User: The target here is a DUF3224 family protein from Burkholderiales, and the binder is a nanobody. The site mixes chemistries: greasy Leu9, Met12, Phe16, Ile80, Tyr85 and Trp111 lie among charged Lys10, Asp13, Glu14 and Lys15, beside a loop running from Ala47 to Ala50. A binder has to cover the grease without stranding the charges. These are the starting sequences, each numbered sequentially from its first residue.

Target: MLAFGTVKLKGMDEKFDQNTGLTRSLVNHRYNGDIDAEARFECLTYAPCANTASFVGLEYLSGRIGGRTGGFILQHVGSIKAGRYESTLNVLSGSGTGDLAGIRGHGCTTWDGGAEQSSQVLLEYTFE
Starting nanobody: QVQLQESGGGLVQAGGSLRLSCAASGRTFRRYAMGWFRQAPGKEREFVAAISRFGLYTKYVDSVKGRFTISRDNSKNTVYLEMNSLKPEDTAVYYCGAITRISFDEIKAEDVEYWGQGTQVTVSS

Computed backbone of the complex, before any changes:
Amino acid sequence: MLAFGTVKLKGMDEKFDQNTGLTRSLVNHRYNGDIDAEARFECLTYAPCANTASFVGLEYLSGRIGGRTGGFILQHVGSIKAGRYESTLNVLSGSGTGDLAGIRGHGCTTWDGGAEQSSQVLLEYTFE
Amino acid sequence: QVQLQESGGGLVQAGGSLRLSCAASGRTFRRYAMGWFRQAPGKEREFVAAISRFGLYTKYVDSVKGRFTISRDNSKNTVYLEMNSLKPEDTAVYYCGAITRISFDEIKAEDVEYWGQGTQVTVSS
């Protein structure tokens, strides 16, 4: 099954840790489209130079995907390069709740540096 | 340590536009979130806008939403404030600040580690 949507950044708490050189972020996301959900993304980011950053994180989603209601967790591994934002997504096995119990999947997000705080999401998902 | 210098202030008629720039020098500009604050005569310095380290998130005081846009260019160590539909109430000295943390709560002057010297914006009716 394929889900397409958009993701908007609705809020952020962001702090640089000078001891580790990592940035810790809590990000509120809103998914619209085939994924219709509220989400909280918690991530760590490392930026070795001005135009490059790498991040990893876990995102809890609560809402609907393909008409099914529940929650699940997406793992993100991604980068920011020259204004381009992208991540690879994996559904964490066992994280599905409600009508999303047994959800598995993988996908991506991309944003090409537009003025909106919005990215495109594609998720391929199945149920066990 | 970061040094900040604002520019682009001036006199403009109500309804007009200005673009402020803040040039940063120092070791690690991208280590900071960045913001704009303003201070009218006899008032405390108030938050106007902030932008996260990588430009992915912006935050505005309600009175400027839809009229002001903050942006940053980390390769040029520069922060911008595009101000449109200016009102006499926007008259103030505008300060650029390097912010230690963006939070879900209101951003305050105490969150700023380094300040610029300020640039005057005057909006005539």
């Amino acid at each position: 099954m394929l889900a397409f949507g958009t993701v908007k950044l609705k809020g952020m708490d962001e702090k640089f840790d000078q001891n580790t050189g990592l940035t810790r972020s809590l990000v509120n996301h809103r998914y619209n489209g085939d994924i219709d959900a509220e989400a909280r993304f918690e991530c760590l980011t490392y930026a070795p130079c001005a135009n490059t950053a790498s991040f990893v994180g876990l995102e809890y989603l609560s809402g609907r995907i393909g008409g099914r209601t529940g929650g699940f967790i997406l793992q993100h591994v991604g980068s920011i390069k020259a204004g381009r934002y992208e991540s690879t997504l994996n559904v964490l096995s066992g994280s599905g709740t409600g009508d999303l119990a047994g959800i598995r999947g993988h996908g991506c997000t991309t944003w090409d540096g537009g003025a909106e705080q919005s990215s495109q999401v594609l998720l391929e998902y199945t149920f066990e | 340590q970061v040094q900040l210098q604002e520019s682009g202030g001036g006199l403009v008629q109500a309804g007009g536009s200005l673009r402020l720039s803040c040039a940063a020098s120092g070791r690690t500009f991208r280590r900071y979130a960045m913001g704009w604050f303003r201070q009218a005569p006899g008032k405390e310095r108030e938050f106007v806008a902030a932008i996260s380290r990588f430009g992915l998130y912006t935050k505005y005081v309600d009175s400027v939403k839809g009229r002001f846009t903050i942006s940053r260019d980390n390769s040029k160590n520069t922060v911008y404030l595009e101000m449109n539909s200016l009102k006499p109430e926007d008259t103030a000295v505008y300060y650029c600040g390097a912010i230690t943390r963006i939070s879900f709560d209101e951003i305050k002057a105490e969150d700023v580690e380094y300040w610029g010297q300020g640039t005057q914006v005057t909006v005539s009716s």

How should I read the outcomes?

Expert: As predictions: every structure and every binding effect discussed here is computed, and none has been measured. Each mutant is compared with the parent sequence, meaning the best design so far.

User: Take Tyr57 in CDR2, which lies on the target's Leu9, Gly11 and Met12. What does tyrosine 57 to isoleucine do?

Expert: This mutant ranks far worse, so the parent sequence stays. The model no longer places residue 57 confidently, so its new contacts can't be read. Isoleucine is greasy but has no aromatic ring or hydroxyl, and that loss probably matters here.

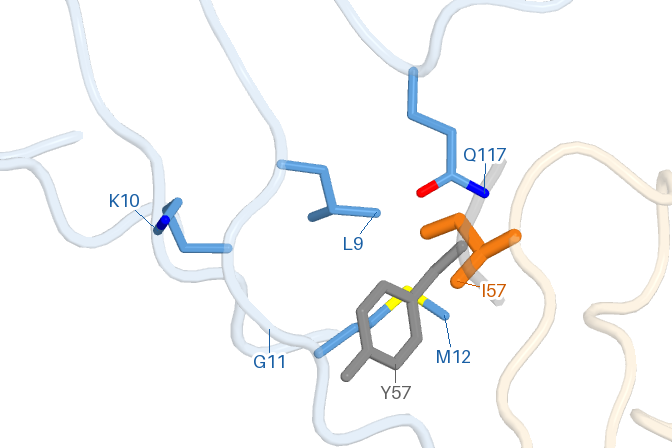
Tyrosine 57 to isoleucine, drawn with target residues Leu9, Lys10, Gly11, Met12 and Gln117; the old side chain is gray, the new one orange and the target blue. Only one of the repeated predictions is pictured each time, with dashes for its possible hydrogen bonds; a bond that most other predictions lack is treated as absent in the text.

User: Next, a pair: threonine 58 to alanine in CDR2, where the threonine hydrogen-bonds the target's Gln117, and glutamate 113 to aspartate in CDR3, away from the target.

Expert: The pair ranks better and becomes the new parent sequence. That is surprising from the contacts, since alanine gives up the bond to Gln117 and residue 113 touches nothing steadily before or after. Elsewhere, the binder's Ser103 gains a hydrogen bond to Asp13, while its Arg101 loses a salt bridge to that same residue. The contacts don't settle why the pair gains, or which mutation is responsible.

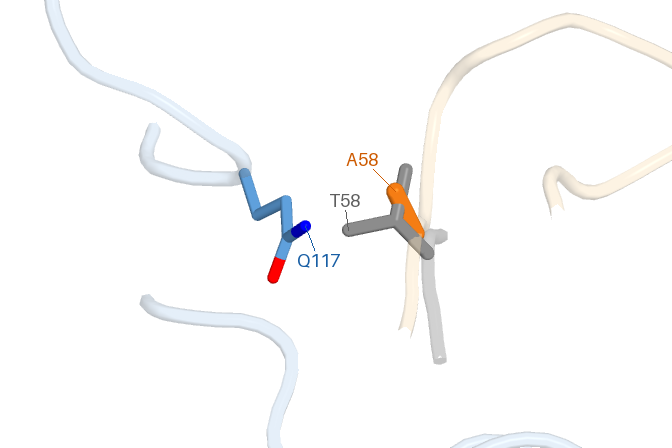
Threonine 58 to alanine, drawn with target residue Gln117.

User: Ile102 in CDR3 pairs backbone to backbone with the target's Glu14 and also rests against it. What about isoleucine 102 to arginine, which puts a positive charge near that glutamate?

Expert: It is predicted to be strongly damaging, and it is not kept. The backbone pairing survives, and the arginine reaches Lys15 as well as Glu14, but no salt bridge to Glu14 appears. Crowding positive charge around Lys15 is a likely cost, as the binder's Arg101 already sits nearby and loses its own contact with that lysine.

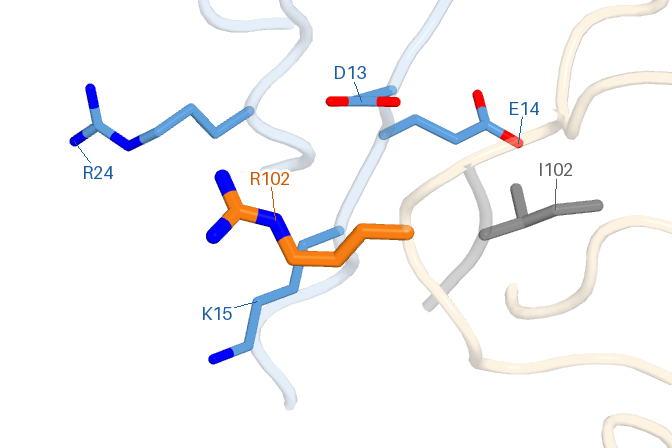
Isoleucine 102 to arginine, drawn with target residues Asp13, Glu14, Lys15 and Arg24.

User: Two CDR2 mutations together: serine 52 to lysine, where the serine only grazes Met12 and Glu14, and tyrosine 57 to asparagine. Tyr57 now touches Lys10 too, and its side chain hydrogen-bonds that residue's backbone.

Expert: The double mutant ranks far lower, leaving the parent sequence unchanged. Neither new side chain is placed with confidence. Asparagine is smaller than tyrosine and not aromatic, so lost coverage of Leu9 and Met12 may contribute, but the lysine's share can't be separated.

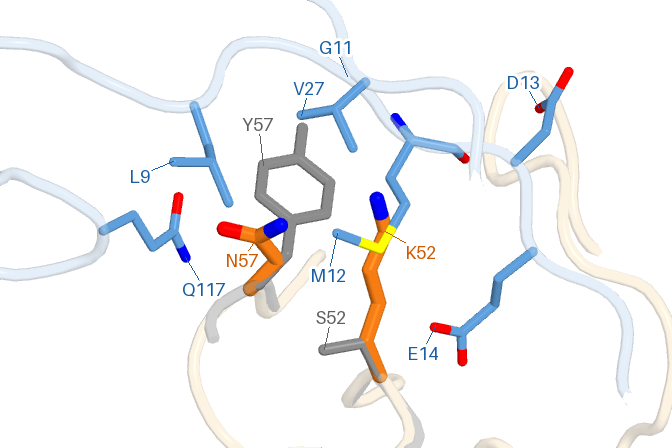
Serine 52 to lysine and tyrosine 57 to asparagine, laid onto the earlier design's pose with target residues Leu9, Gly11, Met12, Asp13, Glu14, Val27 and Gln117.

User: Now arginine 31 to tryptophan in CDR1, facing the target's Phe16, with serine 103 to threonine in CDR3, at the hydrogen bond to Asp13.

Expert: Both are tolerated together: the mutant ranks about level with the parent sequence, which is retained. Tryptophan still covers Phe16, and threonine keeps the bond to Asp13 while touching it a little more. Threonine also carries a hydroxyl, which probably explains why that contact persists.

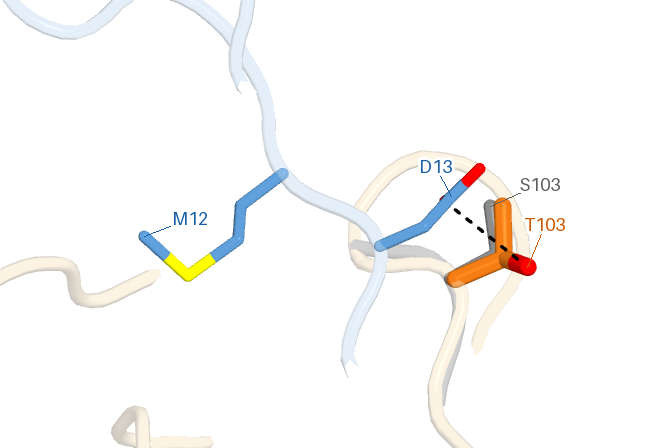
Serine 103 to threonine, drawn with target residues Met12 and Asp13.

User: A larger set: phenylalanine 54 to valine, leucine 56 to isoleucine and tyrosine 57 to aspartate in CDR2, plus isoleucine 102 to leucine in CDR3. Phe54 covers Thr23, Thr45, Ala47 and Ile80, while Leu56 lightly touches Leu9, Ile80, Tyr85 and Gln117.

Expert: This mutant is predicted to be severely damaging, and none of it carries forward. All four altered residues lose a confident placement. A negative charge at 57, beside Leu9 and Met12, is a plausible part of the problem, though four simultaneous mutations allow no firm assignment.

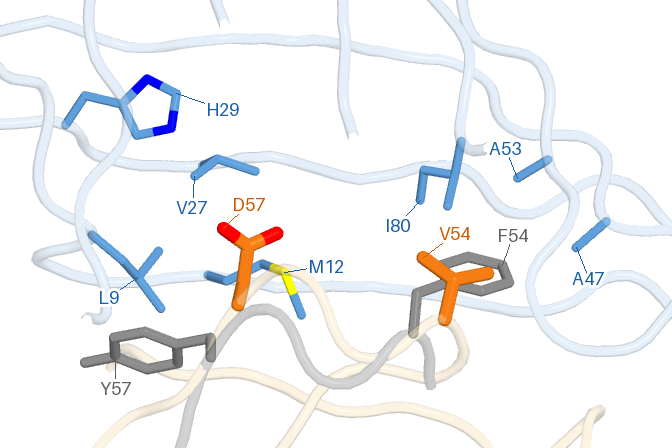
Phenylalanine 54 to valine and tyrosine 57 to aspartate, drawn with target residues Leu9, Met12, Val27, His29, Ala47, Ala53 and Ile80.

User: And a milder version: phenylalanine 54 to tyrosine, leucine 56 to isoleucine, tyrosine 57 to asparagine and isoleucine 102 to leucine?

Expert: It also ranks far worse, and the parent sequence holds. Here the new contacts are readable, and several look good: Tyr54 hydrogen-bonds Thr23, and Ile56 covers Ile80, Gly83 and Tyr85. Asn57, however, keeps only Leu9 and Met12, losing Lys10 and Gly11. That smaller footprint may outweigh the gains, but the result belongs to the whole set.

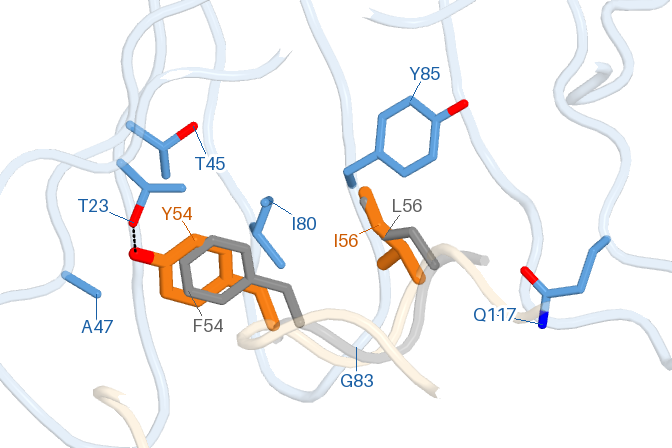
Phenylalanine 54 to tyrosine and leucine 56 to isoleucine, drawn with target residues Thr23, Thr45, Ala47, Ile80, Gly83, Tyr85 and Gln117.

User: Arg101 in CDR3 lies against the target's Lys15, positive beside positive. What about arginine 101 to asparagine?

Expert: This single mutation is predicted to be advantageous and joins the parent sequence. Asparagine still touches Lys15, and its side chain now hydrogen-bonds the backbone of Phe16. Relief from the like-charge clash is the likely reason, with the new bond perhaps helping.

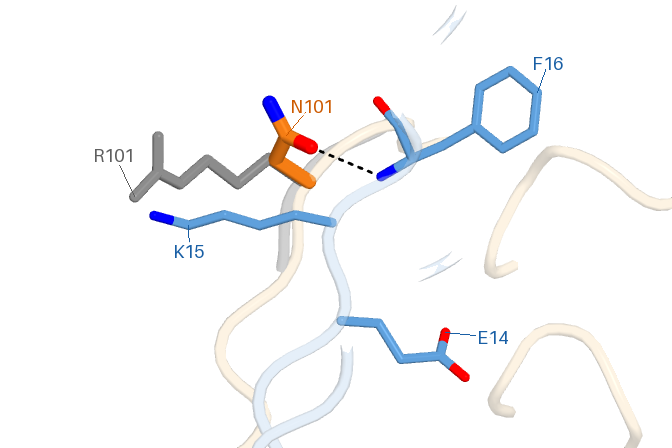
Arginine 101 to asparagine, drawn with target residues Glu14, Lys15 and Phe16.

User: Back to CDR2: serine 52 to threonine, with tyrosine 57 to phenylalanine, which removes only the hydroxyl from that ring.

Expert: The pair ranks worse, though not by the wide margin of the earlier changes at 57, and is dropped. Thr52 gains fuller contact with Met12 and Glu14. Phe57 keeps Leu9, Lys10, Gly11 and Met12 but leaves Gln117. The missing hydroxyl may be felt at this partly polar spot, but the threonine could also contribute.

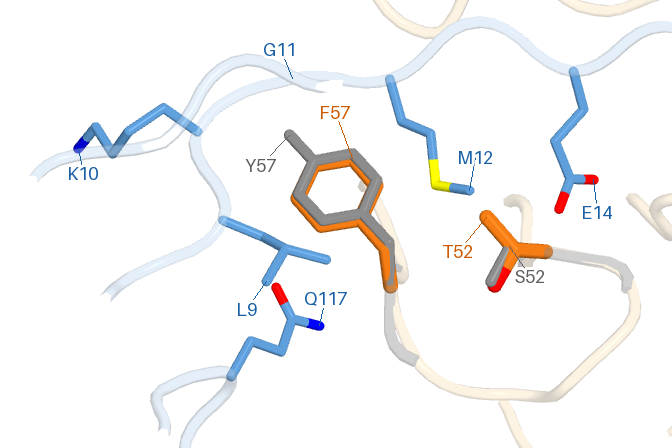
Serine 52 to threonine and tyrosine 57 to phenylalanine, drawn with target residues Leu9, Lys10, Gly11, Met12, Glu14 and Gln117.

User: Thr100 in CDR3 only grazes Glu14, Lys15 and Phe16. Does threonine 100 to leucine change much?

Expert: No, it ranks about the same, and the parent sequence stays. Leucine rests on Phe16 and adds a backbone pairing with it. Greasy contact suits Phe16, yet the modelled gain in contact brings no clear gain in rank, and the contacts don't say why.

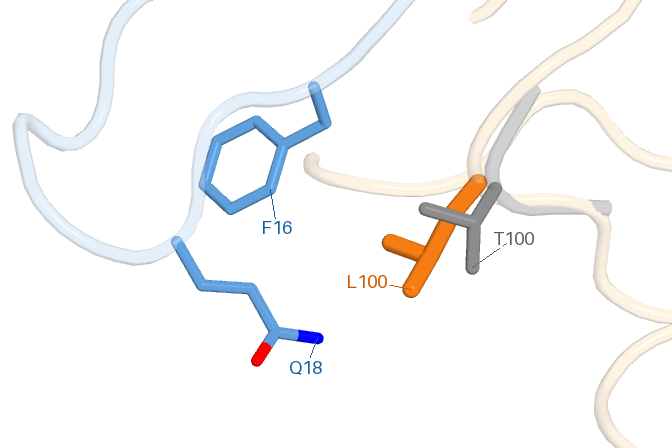
Threonine 100 to leucine, drawn with target residues Phe16 and Gln18.

User: Four at once: arginine 30 to tyrosine in CDR1, phenylalanine 54 to alanine in CDR2, and isoleucine 107 to valine and alanine 109 to proline in CDR3. Arg30 hydrogen-bonds the backbone of Ala47 and Pro48 and touches Cys49; the two CDR3 residues have no steady contact.

Expert: The combination ranks better and becomes the parent sequence. Tyr30 keeps a side-chain bond to the backbone of Pro48 and spreads over Ala47, Cys49 and Ala50. Ala54 retains only Ile80, giving up Thr45, Ala47 and Ala53. An aromatic ring plausibly suits the small residues of that loop, but the gain can't be credited to any one mutation.

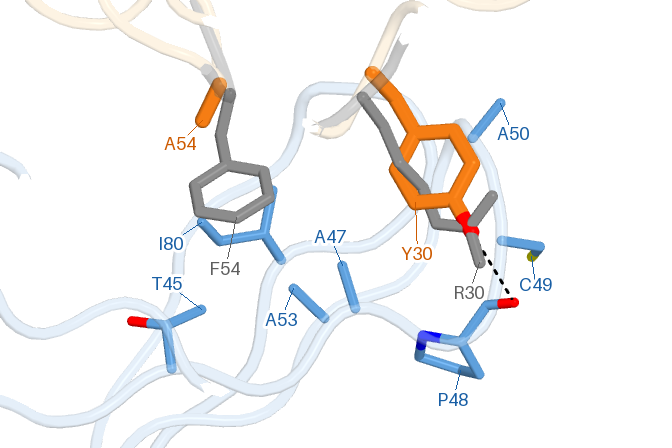
Arginine 30 to tyrosine and phenylalanine 54 to alanine, drawn with target residues Thr45, Ala47, Pro48, Cys49, Ala50, Ala53 and Ile80.

User: With Lys10 close by, could a negative charge work at 57? Consider tyrosine 57 to glutamate alone.

Expert: It is predicted to be highly damaging, so tyrosine remains. Glutamate touches only Leu9 and Met12, losing Lys10 and Gly11, and forms no salt bridge to the lysine. A charged group against two greasy side chains is a poor match, which probably accounts for much of the drop.

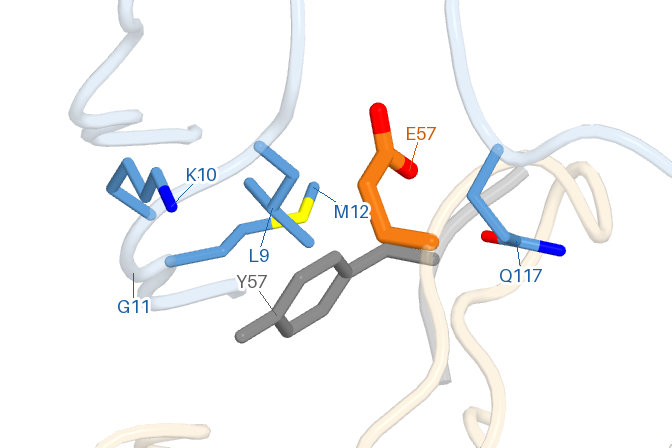
Tyrosine 57 to glutamate, drawn with target residues Leu9, Lys10, Gly11, Met12 and Gln117.

User: Now serine 52 to glycine and leucine 56 to glutamate in CDR2, with threonine 100 to asparagine and phenylalanine 104 to arginine in CDR3. Leu56 covers Ile80, Tyr85 and Trp111; Phe104 rests on Met12 and pairs with its backbone.

Expert: This mutant ranks far below the parent sequence, which is unchanged. Arg104 does gain a salt bridge to Asp13 and hydrogen bonds to Asn28 and the backbone of Leu26. Meanwhile Glu56 abandons its greasy patch and sits near Glu14, negative beside negative. That mismatch is a reasonable suspect, though the four mutations aren't separated.

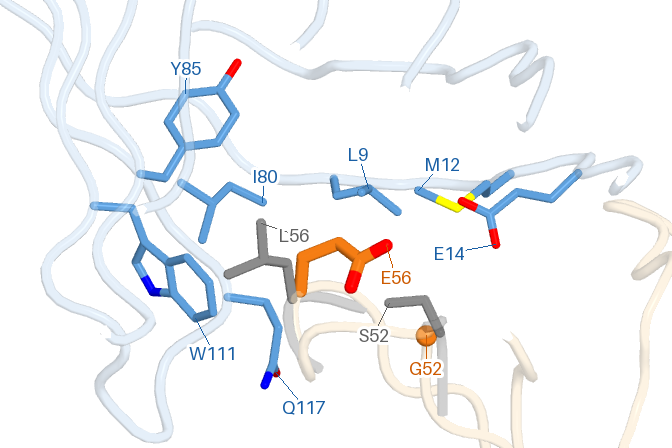
Serine 52 to glycine and leucine 56 to glutamate, drawn with target residues Leu9, Met12, Glu14, Ile80, Tyr85, Trp111 and Gln117.

User: What of tyrosine 30 to lysine with arginine 53 to lysine? Arg53 in CDR2 forms a salt bridge with Glu14, bonds it through its backbone, and touches Thr23.

Expert: Together they rank far lower and are not adopted. Lys53 keeps the backbone bond and adds a side-chain bond to Glu14's backbone, but loses the salt bridge and Thr23. Lys30 leaves the 47 to 50 loop for Phe16. Loss of the ring at 30 and of the charge pairing at 53 may both hurt.

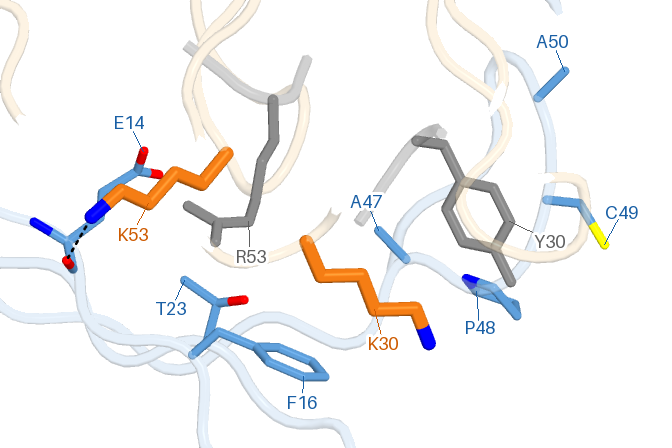
Tyrosine 30 to lysine and arginine 53 to lysine, drawn with target residues Glu14, Phe16, Thr23, Ala47, Pro48, Cys49 and Ala50.

User: Last, tyrosine 30 to serine with tyrosine 57 to leucine.

Expert: That double mutant is also predicted to be strongly damaging, and the parent sequence stands. Ser30 has no steady target contact, while Leu57 keeps Leu9, Gly11 and Met12 but loses Lys10. Both positions trade an aromatic ring for something smaller, a likely cause that can't be divided between them.

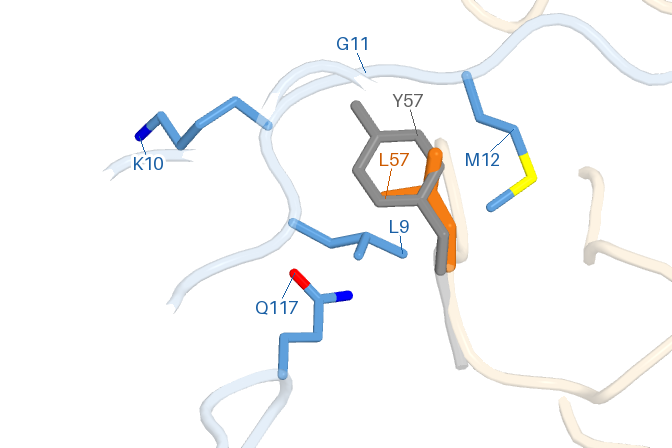
Tyrosine 57 to leucine, drawn with target residues Leu9, Lys10, Gly11, Met12 and Gln117.

User: So which sequence is the overall best?

Expert: The one that took up the mutations at 58 and 113, then at 101, then at 30, 54, 107 and 109. It ranks far better than the starting design, with a confidently modelled interface.

Best design: QVQLQESGGGLVQAGGSLRLSCAASGRTFYRYAMGWFRQAPGKEREFVAAISRAGLYAKYVDSVKGRFTISRDNSKNTVYLEMNSLKPEDTAVYYCGAITNISFDEVKPEDVDYWGQGTQVTVSS

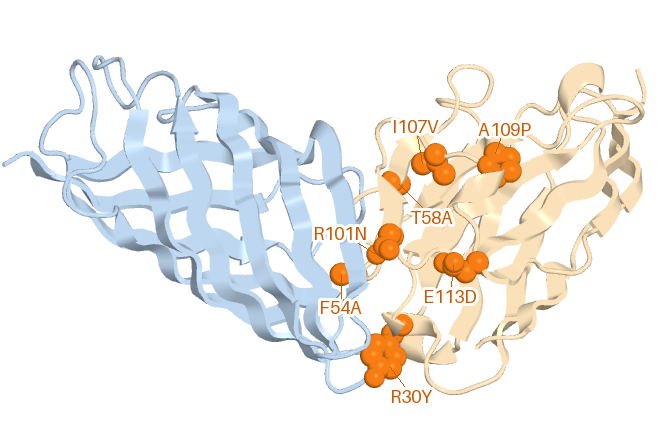
The whole final complex, with the target pale blue, the binder pale orange and the side chains that differ from the start shown as orange spheres.

User: What does this target want from a binder?

Expert: The predictions favor tyrosine at 57, against Leu9, Lys10, Gly11 and Met12. Every replacement there ranks lower; isoleucine and glutamate do so alone, and phenylalanine, in a pair, falls least. At 30 they favor a tyrosine over the 47 to 50 loop, though all the evidence comes from combinations. Near Lys15, asparagine at 101 is better than arginine, a result from a single mutation.

Keep isoleucine at 102: arginine fails alone, and leucine appears only in losing sets. Arginine at 53, paired with Glu14, and a greasy residue at 56, facing Ile80, Tyr85 and Trp111, look sensible but are less firmly tested. Position 54 can apparently shrink to alanine in the right company, and 31, 100 and 103 each have a tolerated alternative. Above all, avoid placing charge against the Leu9 and Met12 patch or more positive charge beside Lys15, and don't assume that an added contact means better predicted binding.